# Worked Problems in Binder Design: A Peptidoglycan-Binding Domain-Containing Protein from Actinomycetes

Target sequence: MAVSVAMLGSGLLGVATATPASAATPTCDWVGSYAGAWVPMHRGTSTVNCNMVQGTNSPAVQKLQYSMNLCYGENLSLDGDFGPATKAALIRTQRKAGTPADGQYGPNTRTAMYHQAINGGCTRVP

Starting binder sequence: SFAERIIEKYKDLSDKEADELIKKGKKYFKDPQLAKMMEDFVKALVSKKGRKFVKNFLNMSDEDQIEQTSGHYGISEETAKKFIKKLKEFLEEQ

In silico complex, binder last:
Amino acid sequence: MAVSVAMLGSGLLGVATATPASAATPTCDWVGSYAGAWVPMHRGTSTVNCNMVQGTNSPAVQKLQYSMNLCYGENLSLDGDFGPATKAALIRTQRKAGTPADGQYGPNTRTAMYHQAINGGCTRVP
Amino acid sequence: SFAERIIEKYKDLSDKEADELIKKGKKYFKDPQLAKMMEDFVKALVSKKGRKFVKNFLNMSDEDQIEQTSGHYGISEETAKKFIKKLKEFLEEQ
């Protein structure tokens, strides 16, 4: 019966393909080059589409701290620890960059803020 | 492991001992950039929060340590390799 085809996928296919899990963004935990800058990256997939939030500790957090010190005049310890001071600096950076200032680094913040350019100075990346 | 030996060696320094170690680290290099990098590393090593990062860094492979140092400071991998070799020598000598 043709009815089974039209009805069958909606419950499984629609829900499964539309769930937040299918859009999950991995944690940035590494540093790599991308579009002429040094940026936070997810090591396992080499994607720049990654997030960092308070409570993380990694080379990616250290790079975020370095980039905010270099490009936004912050004075963070380069300890790779995403603590309250790093979150506060990120909120200030996000406000200057014109993106929602929620204190979480993700793809929207990546494209809005400046990062250390490979050839010196600061640049934005896609 | 090397990382565990280094962390144990330096985790319980007094404030004065930590300050002295930082000063020794700064003087270990003539090049001002490398001296600053050493200062940053030793400051992390003597701090409670920074020791977690330092332990994880020292547990990386040699290739990963070089790559991440190069990307963090924006320096060549050749310079990063030389820095890391001298860093490890410094940490063992103290």

Nothing here was tested in the laboratory: the structures, and every verdict on binding, are a model's predictions.

## 1. Q68N

**Problem.** The parent is the starting design. Judge the Q68N variant: does predicted binding to the target drop?

**Solution.** Yes, it is predicted to drop. Q68 sits on the binder's helix 5, where it packs against the target's W30 and V31 and its side chain H-bonds to the backbone of V31. With N68 the model finds no reliable placement, so no replacement contacts can be read. N keeps the amide but is shorter, and probably reaches this surface less well. The parent remains the starting design.

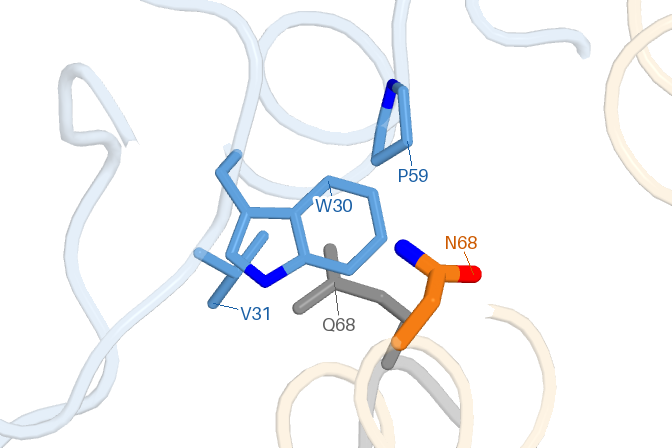
Close-up of Q68N near target residues W30, V31 and P59, with the old side chain gray, the new one orange and the target's residues blue. Throughout, dashed lines are the polar contacts of just the one model drawn; the text counts only contacts that most of the models share.

## 2. G74I

**Problem.** The parent is unchanged. Would the G74I variant be a stronger or a weaker candidate for binding the target?

**Solution.** Weaker, the model predicts. G74 lies in a binder loop just after helix 5 and makes only slight contact with the target's W38 and Q116. Once I74 replaces it, the modelled complex loses its dependable arrangement. G has no side chain, so the likeliest trouble is the bulk that I brings to a close-fitting spot. The change is dropped.

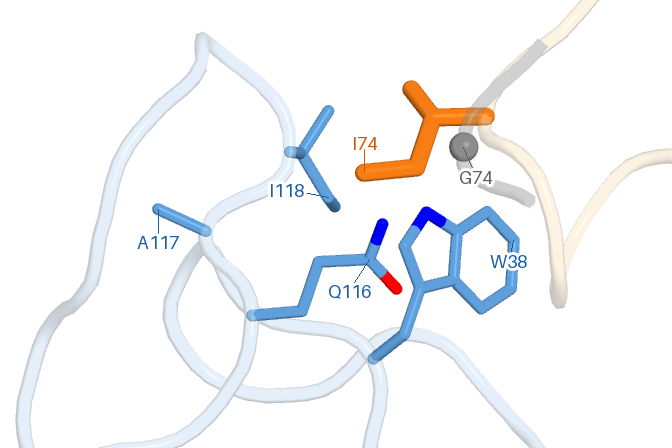
Close-up of G74I near target residues W38, Q116, A117 and I118.

## 3. G71R with I84V

**Problem.** Two changes are made together to the same parent. I'd be much obliged if you could tell me whether G71R plus I84V improves the predicted affinity of this binder for the target.

**Solution.** Yes, predicted affinity improves, and by a large margin. On helix 5, G71 offers only a backbone H-bond to the target's K63. R71 keeps that bond, adds a side-chain H-bond to the backbone of V31, and packs on the target's V31, G32 and W38. Nearby, the binder's E67 gains an H-bond to W30. Residue 84, on helix 6, has no steady target contact before or after. The new contacts point to R71, but the pair was not separated. Both changes enter the new parent.

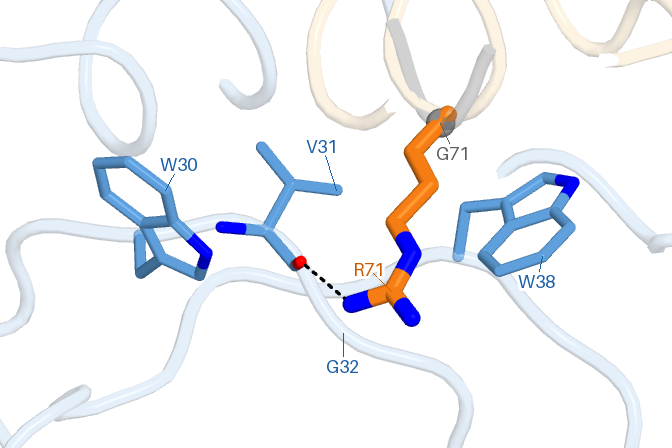
Close-up of G71R near target residues W30, V31, G32 and W38.

## 4. Q68L with R71L

**Problem.** The parent now carries R71 and V84. Judge the variant with Q68L and R71L: does predicted binding to the target drop?

**Solution.** Yes, it drops far in the prediction. L68 packs on the target's W30 and P59, and L71 on V31 and W38, but both side-chain H-bonds to the backbone of V31 are gone, as is residue 71's backbone bond to K63. New salt bridges, from the binder's K49 to D81 and E67 to R43, do not rescue the design. Replacing two polar side chains with greasy ones probably leaves polar groups unsatisfied, though the two changes cannot be judged apart. The parent stands.

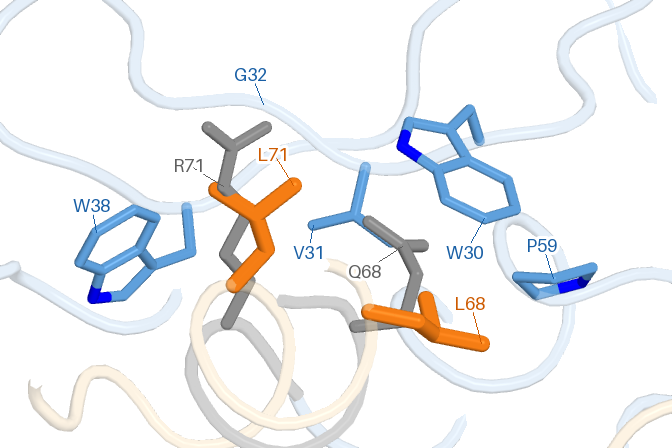
Close-up of Q68L and R71L near target residues W30, V31, G32, W38 and P59.

## 5. D64W

**Problem.** The parent is the same. Would the D64W variant be a stronger or a weaker candidate for binding the target?

**Solution.** Weaker, and by a large step, in the model's view. D64, on helix 5, packs on the target's W30 and forms a salt bridge with R43. W64 yields no trustworthy pose. W is neutral and much larger, so it cannot replace the charge pairing and may not fit; this change alone cannot say which matters more. D64 stays.

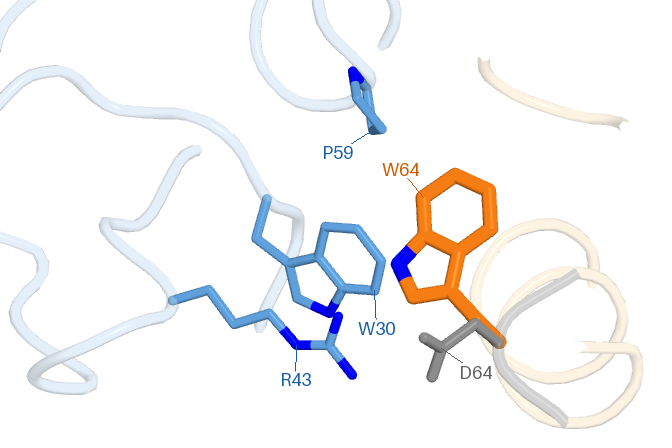
Close-up of D64W, laid onto the earlier design's pose, near target residues W30, R43 and P59.

## 6. R71N

**Problem.** The parent still has R71. I'd be much obliged if you could tell me whether R71N improves the predicted affinity of this binder for the target.

**Solution.** No, predicted affinity drops sharply. N71 still H-bonds through its side chain to the backbone of the target's V31 and packs on V31 and W38. It loses the packing on G32 and the backbone H-bond to K63, while the binder's Q68 shifts its packing from V31 to P59. N is shorter and uncharged, so it probably makes a poorer anchor than R here. The change is rejected.

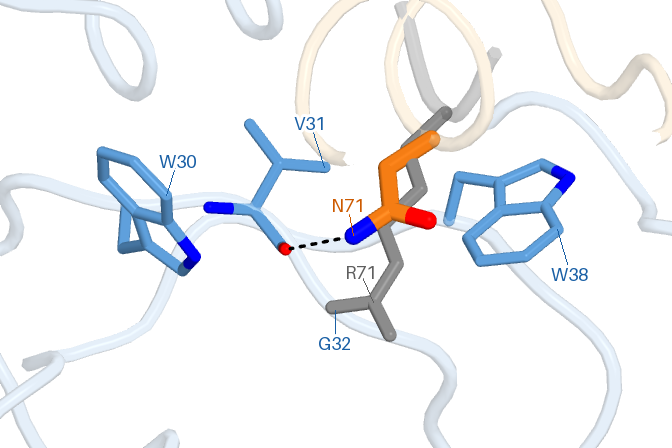
Close-up of R71N near target residues W30, V31, G32 and W38.

## 7. Q68H

**Problem.** The same parent is used, with Q68 in place. Judge the Q68H variant: does predicted binding to the target drop?

**Solution.** No, it climbs, and the predicted gain is large. Q68 packs on the target's W30 and V31 and H-bonds to the backbone of V31. H68 gives up that bond, packs on W30 and P59, and H-bonds to Q62. The binder's E67 now packs on W30 too, while R71 loses its packing on G32. H combines an aromatic ring with polar character, which plausibly suits a patch holding both W30 and Q62. H68 joins the parent.

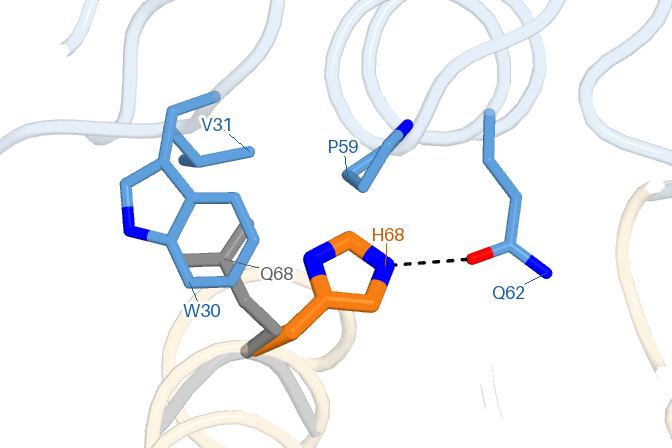
Close-up of Q68H near target residues W30, V31, P59 and Q62.

## 8. H72W

**Problem.** The parent now carries H68, R71 and V84. Would the H72W variant be a stronger or a weaker candidate for binding the target?

**Solution.** Weaker, by a wide predicted margin. H72, on helix 5, packs on the target's Q62 and Y66, and its backbone H-bonds to K63. With W72, the model cannot place the partners with confidence. Size is the probable problem, since W is much bulkier than H. The parent keeps H72.

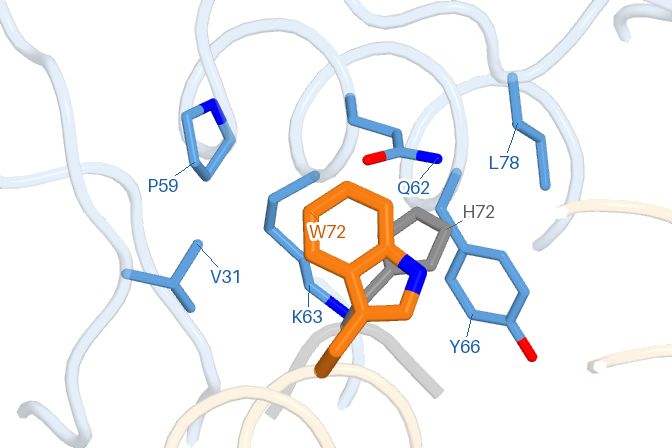
Close-up of H72W near target residues V31, P59, Q62, K63, Y66 and L78.

## 9. H68F

**Problem.** The parent is unchanged. I'd be much obliged if you could tell me whether H68F improves the predicted affinity of this binder for the target.

**Solution.** No, predicted affinity falls a long way. F68 packs on more of the target than H68 does, touching W30, V31, P59 and Q62, but it loses the H-bond to Q62. The binder's E67 gains a salt bridge with R43, and F53 loses its packing on G80. F keeps an aromatic ring but cannot H-bond through it as H does, so polarity appears to matter here as well as packing. H68 stays.

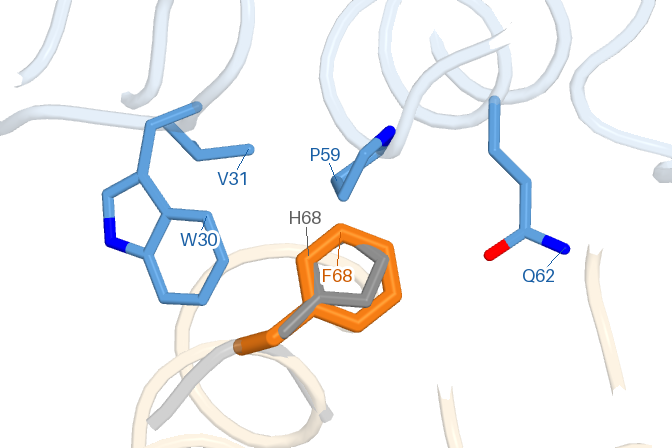
Close-up of H68F near target residues W30, V31, P59 and Q62.

## 10. Y73F

**Problem.** The parent is again the same. Judge the Y73F variant: does predicted binding to the target drop?

**Solution.** Yes, a drop is predicted. On helix 5, both Y73 and F73 pack on the target's Y66 and H-bond through the backbone to Q116. The only listed loss is elsewhere, where the binder's K52 no longer packs on N57. The change removes a hydroxyl, but that group has no recorded bond to the target, so the contacts do not really explain the result. Y73 is retained.

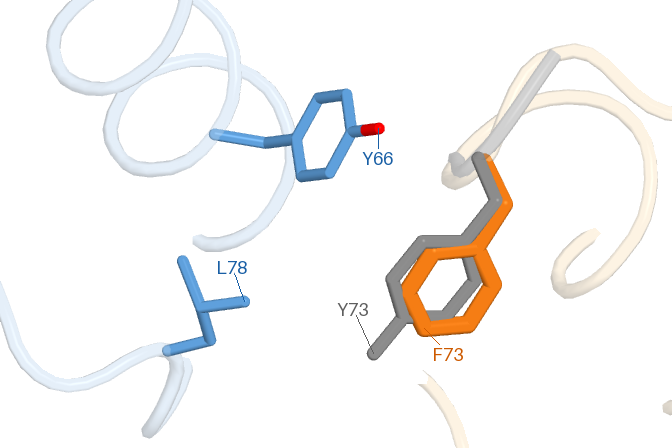
Close-up of Y73F near target residues Y66 and L78.

## 11. G50R with E67M

**Problem.** Two changes are applied to the same parent. Would the variant with G50R and E67M be a stronger or a weaker candidate for binding the target?

**Solution.** Weaker, with a large predicted loss. G50, on helix 4, just grazes the target's D79; E67, on helix 5, packs on W30 and H-bonds to it. The altered design has no confidently modelled interface. R50 adds bulk and M67 removes a charge, but the blame cannot be divided between them. Neither is kept.

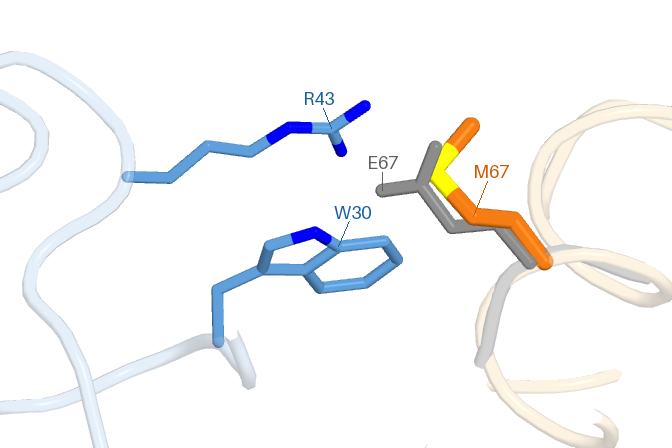
Close-up of E67M near target residues W30 and R43.

## 12. K52N with R71L

**Problem.** The parent has K52 and R71. I'd be much obliged if you could tell me whether K52N plus R71L improves the predicted affinity of this binder for the target.

**Solution.** No, predicted affinity drops heavily. K52, on helix 4, packs on the target's N57. R71 packs on V31 and W38, with a side-chain H-bond to the backbone of V31 and a backbone H-bond to K63. No firm pose emerges for the double variant. L71 cannot supply R's polar bond, which may contribute, but the share owed to N52 is unknown. The parent is untouched.

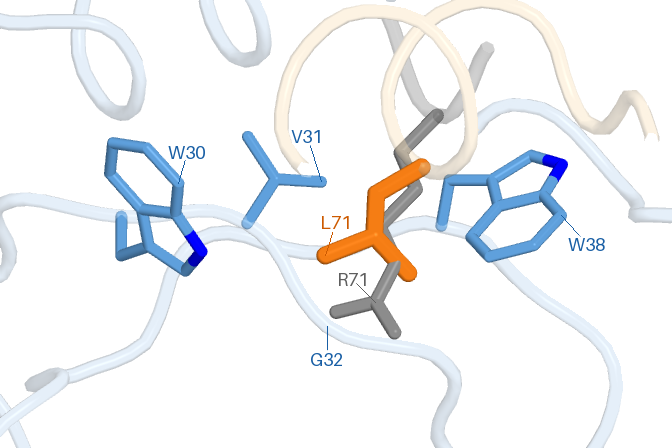
Close-up of R71L near target residues W30, V31, G32 and W38.

## 13. D64A

**Problem.** The parent still carries D64. Judge the D64A variant: does predicted binding to the target drop?

**Solution.** Yes, it drops, and the predicted loss is large. A64 still packs on the target's W30, but the salt bridge from D64 to R43 disappears. A is small and uncharged, so the lost charge pairing is the likely reason. D64 stays in the parent.

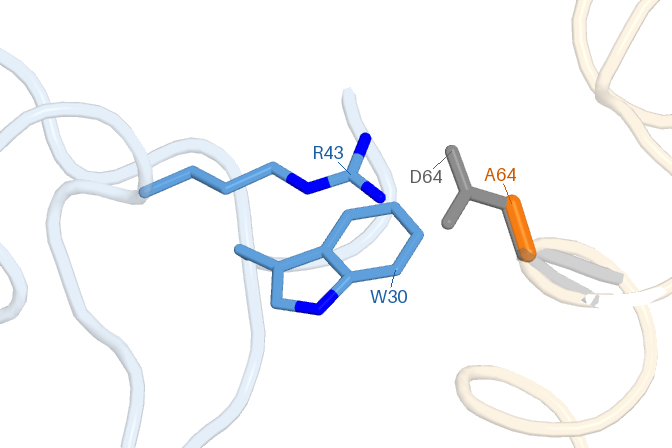
Close-up of D64A near target residues W30 and R43.

## 14. H72L

**Problem.** The parent has H72. Would the H72L variant be a stronger or a weaker candidate for binding the target?

**Solution.** Stronger, the model predicts, by a clear step. L72 keeps H72's packing on the target's Q62 and Y66 and its backbone H-bond to K63, and adds packing on K63. The binder's Y73 also begins to pack on L78. A compact, nonpolar side chain seems to suit this spot. L72 enters the parent.

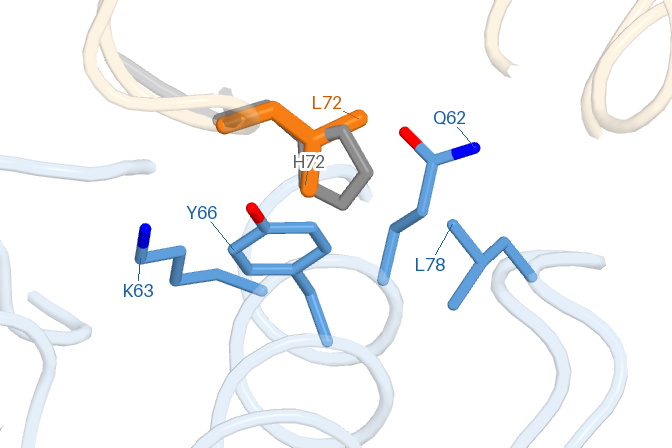
Close-up of H72L near target residues Q62, K63, Y66 and L78.

## 15. E67K

**Problem.** The parent now carries H68, R71, L72 and V84. I'd be much obliged if you could tell me whether E67K improves the predicted affinity of this binder for the target.

**Solution.** No, predicted affinity is steady. E67 packs on and H-bonds to the target's W30, whereas K67 has no lasting target contact. Those losses would suggest a penalty, yet none is predicted, and the contacts do not show why. The parent keeps E67.

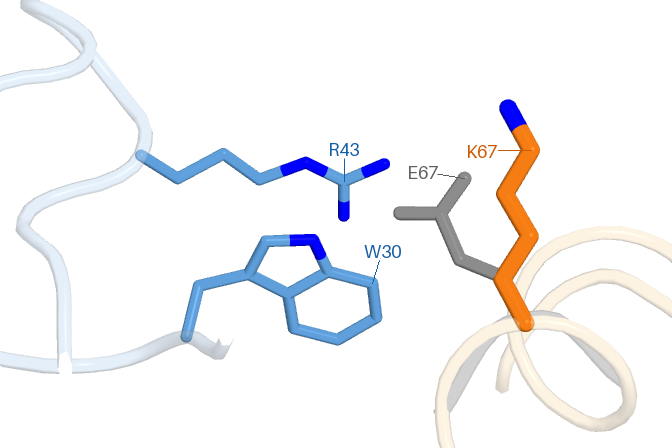
Close-up of E67K near target residues W30 and R43.

## 16. K49R

**Problem.** The parent is unchanged. Judge the K49R variant: does predicted binding to the target drop?

**Solution.** No, it holds steady in the prediction. K49, on helix 4, makes only marginal contact with the target's N57, D79, D81 and P84. R49 packs on D81 and forms a salt bridge with it. Opposite charges pair sensibly, but the extra bond brings no predicted gain. K49 remains.

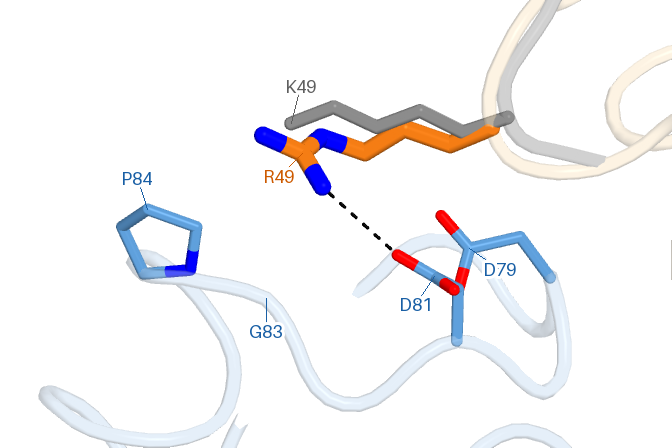
Close-up of K49R near target residues D79, D81, G83 and P84.

## 17. K49M

**Problem.** The parent still has K49. Would the K49M variant be a stronger or a weaker candidate for binding the target?

**Solution.** Neither; the model rates it equivalent. M49 packs on the target's D81 and H-bonds through its backbone to N57, while the binder's A44 gains packing on D79. M lacks K's charge, so a positive charge does not seem essential at this position. The parent is unchanged.

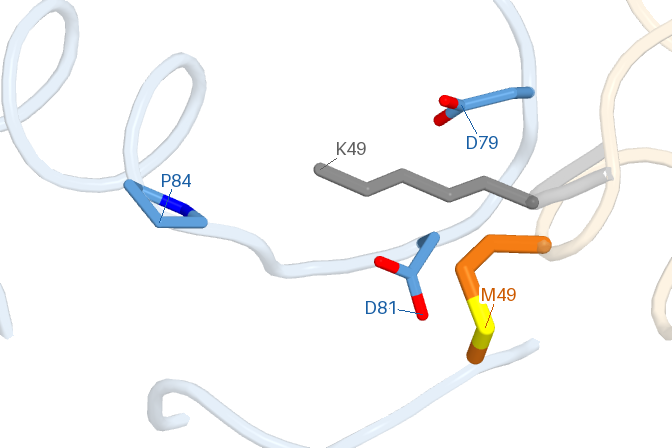
Close-up of K49M near target residues D79, D81 and P84.

## The best design

The best design is the parent carrying G71R, I84V, Q68H and H72L, and it is predicted to bind far better than the starting design.

Final binder sequence: SFAERIIEKYKDLSDKEADELIKKGKKYFKDPQLAKMMEDFVKALVSKKGRKFVKNFLNMSDEDQIEHTSRLYGISEETAKKFVKKLKEFLEEQ

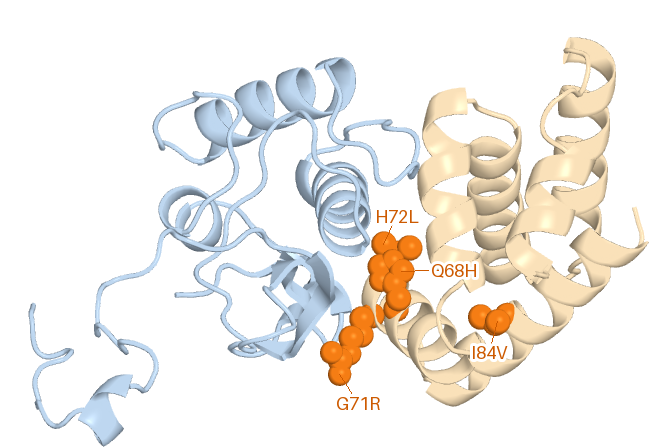
The whole final complex, with the target pale blue, the binder pale orange, and the side chains that differ from the start shown as orange spheres.

## What this target wants from a binder

The predictions favor a helix 5 that presents a different chemistry at each contact position. At 64, keep a negative charge for the target's R43: both A and W are predicted to be far worse than D. At 68, favor H, which packs on W30 and P59 and H-bonds to Q62; N, F, and L in a paired change all fare worse than their parents. At 71, favor the long, positively charged R. N is far worse, and L fails in two paired changes, though neither isolates its effect.

At 72, a compact nonpolar L is preferred to H, while W is to be avoided. At 73, keep Y, even though the reason F loses is unclear. At 74, keep G rather than bulky I.

Helix 4 supports this surface through F53, which packs on S58, P59, Q62, D79 and G80, and K52, which packs on N57; neither was tested alone. Position 49 tolerates K, R or M, and 67 accepts E or K, so both leave some freedom. Above all, more contact is not automatically better: the predictions favor packing that also satisfies the target's polar and charged groups.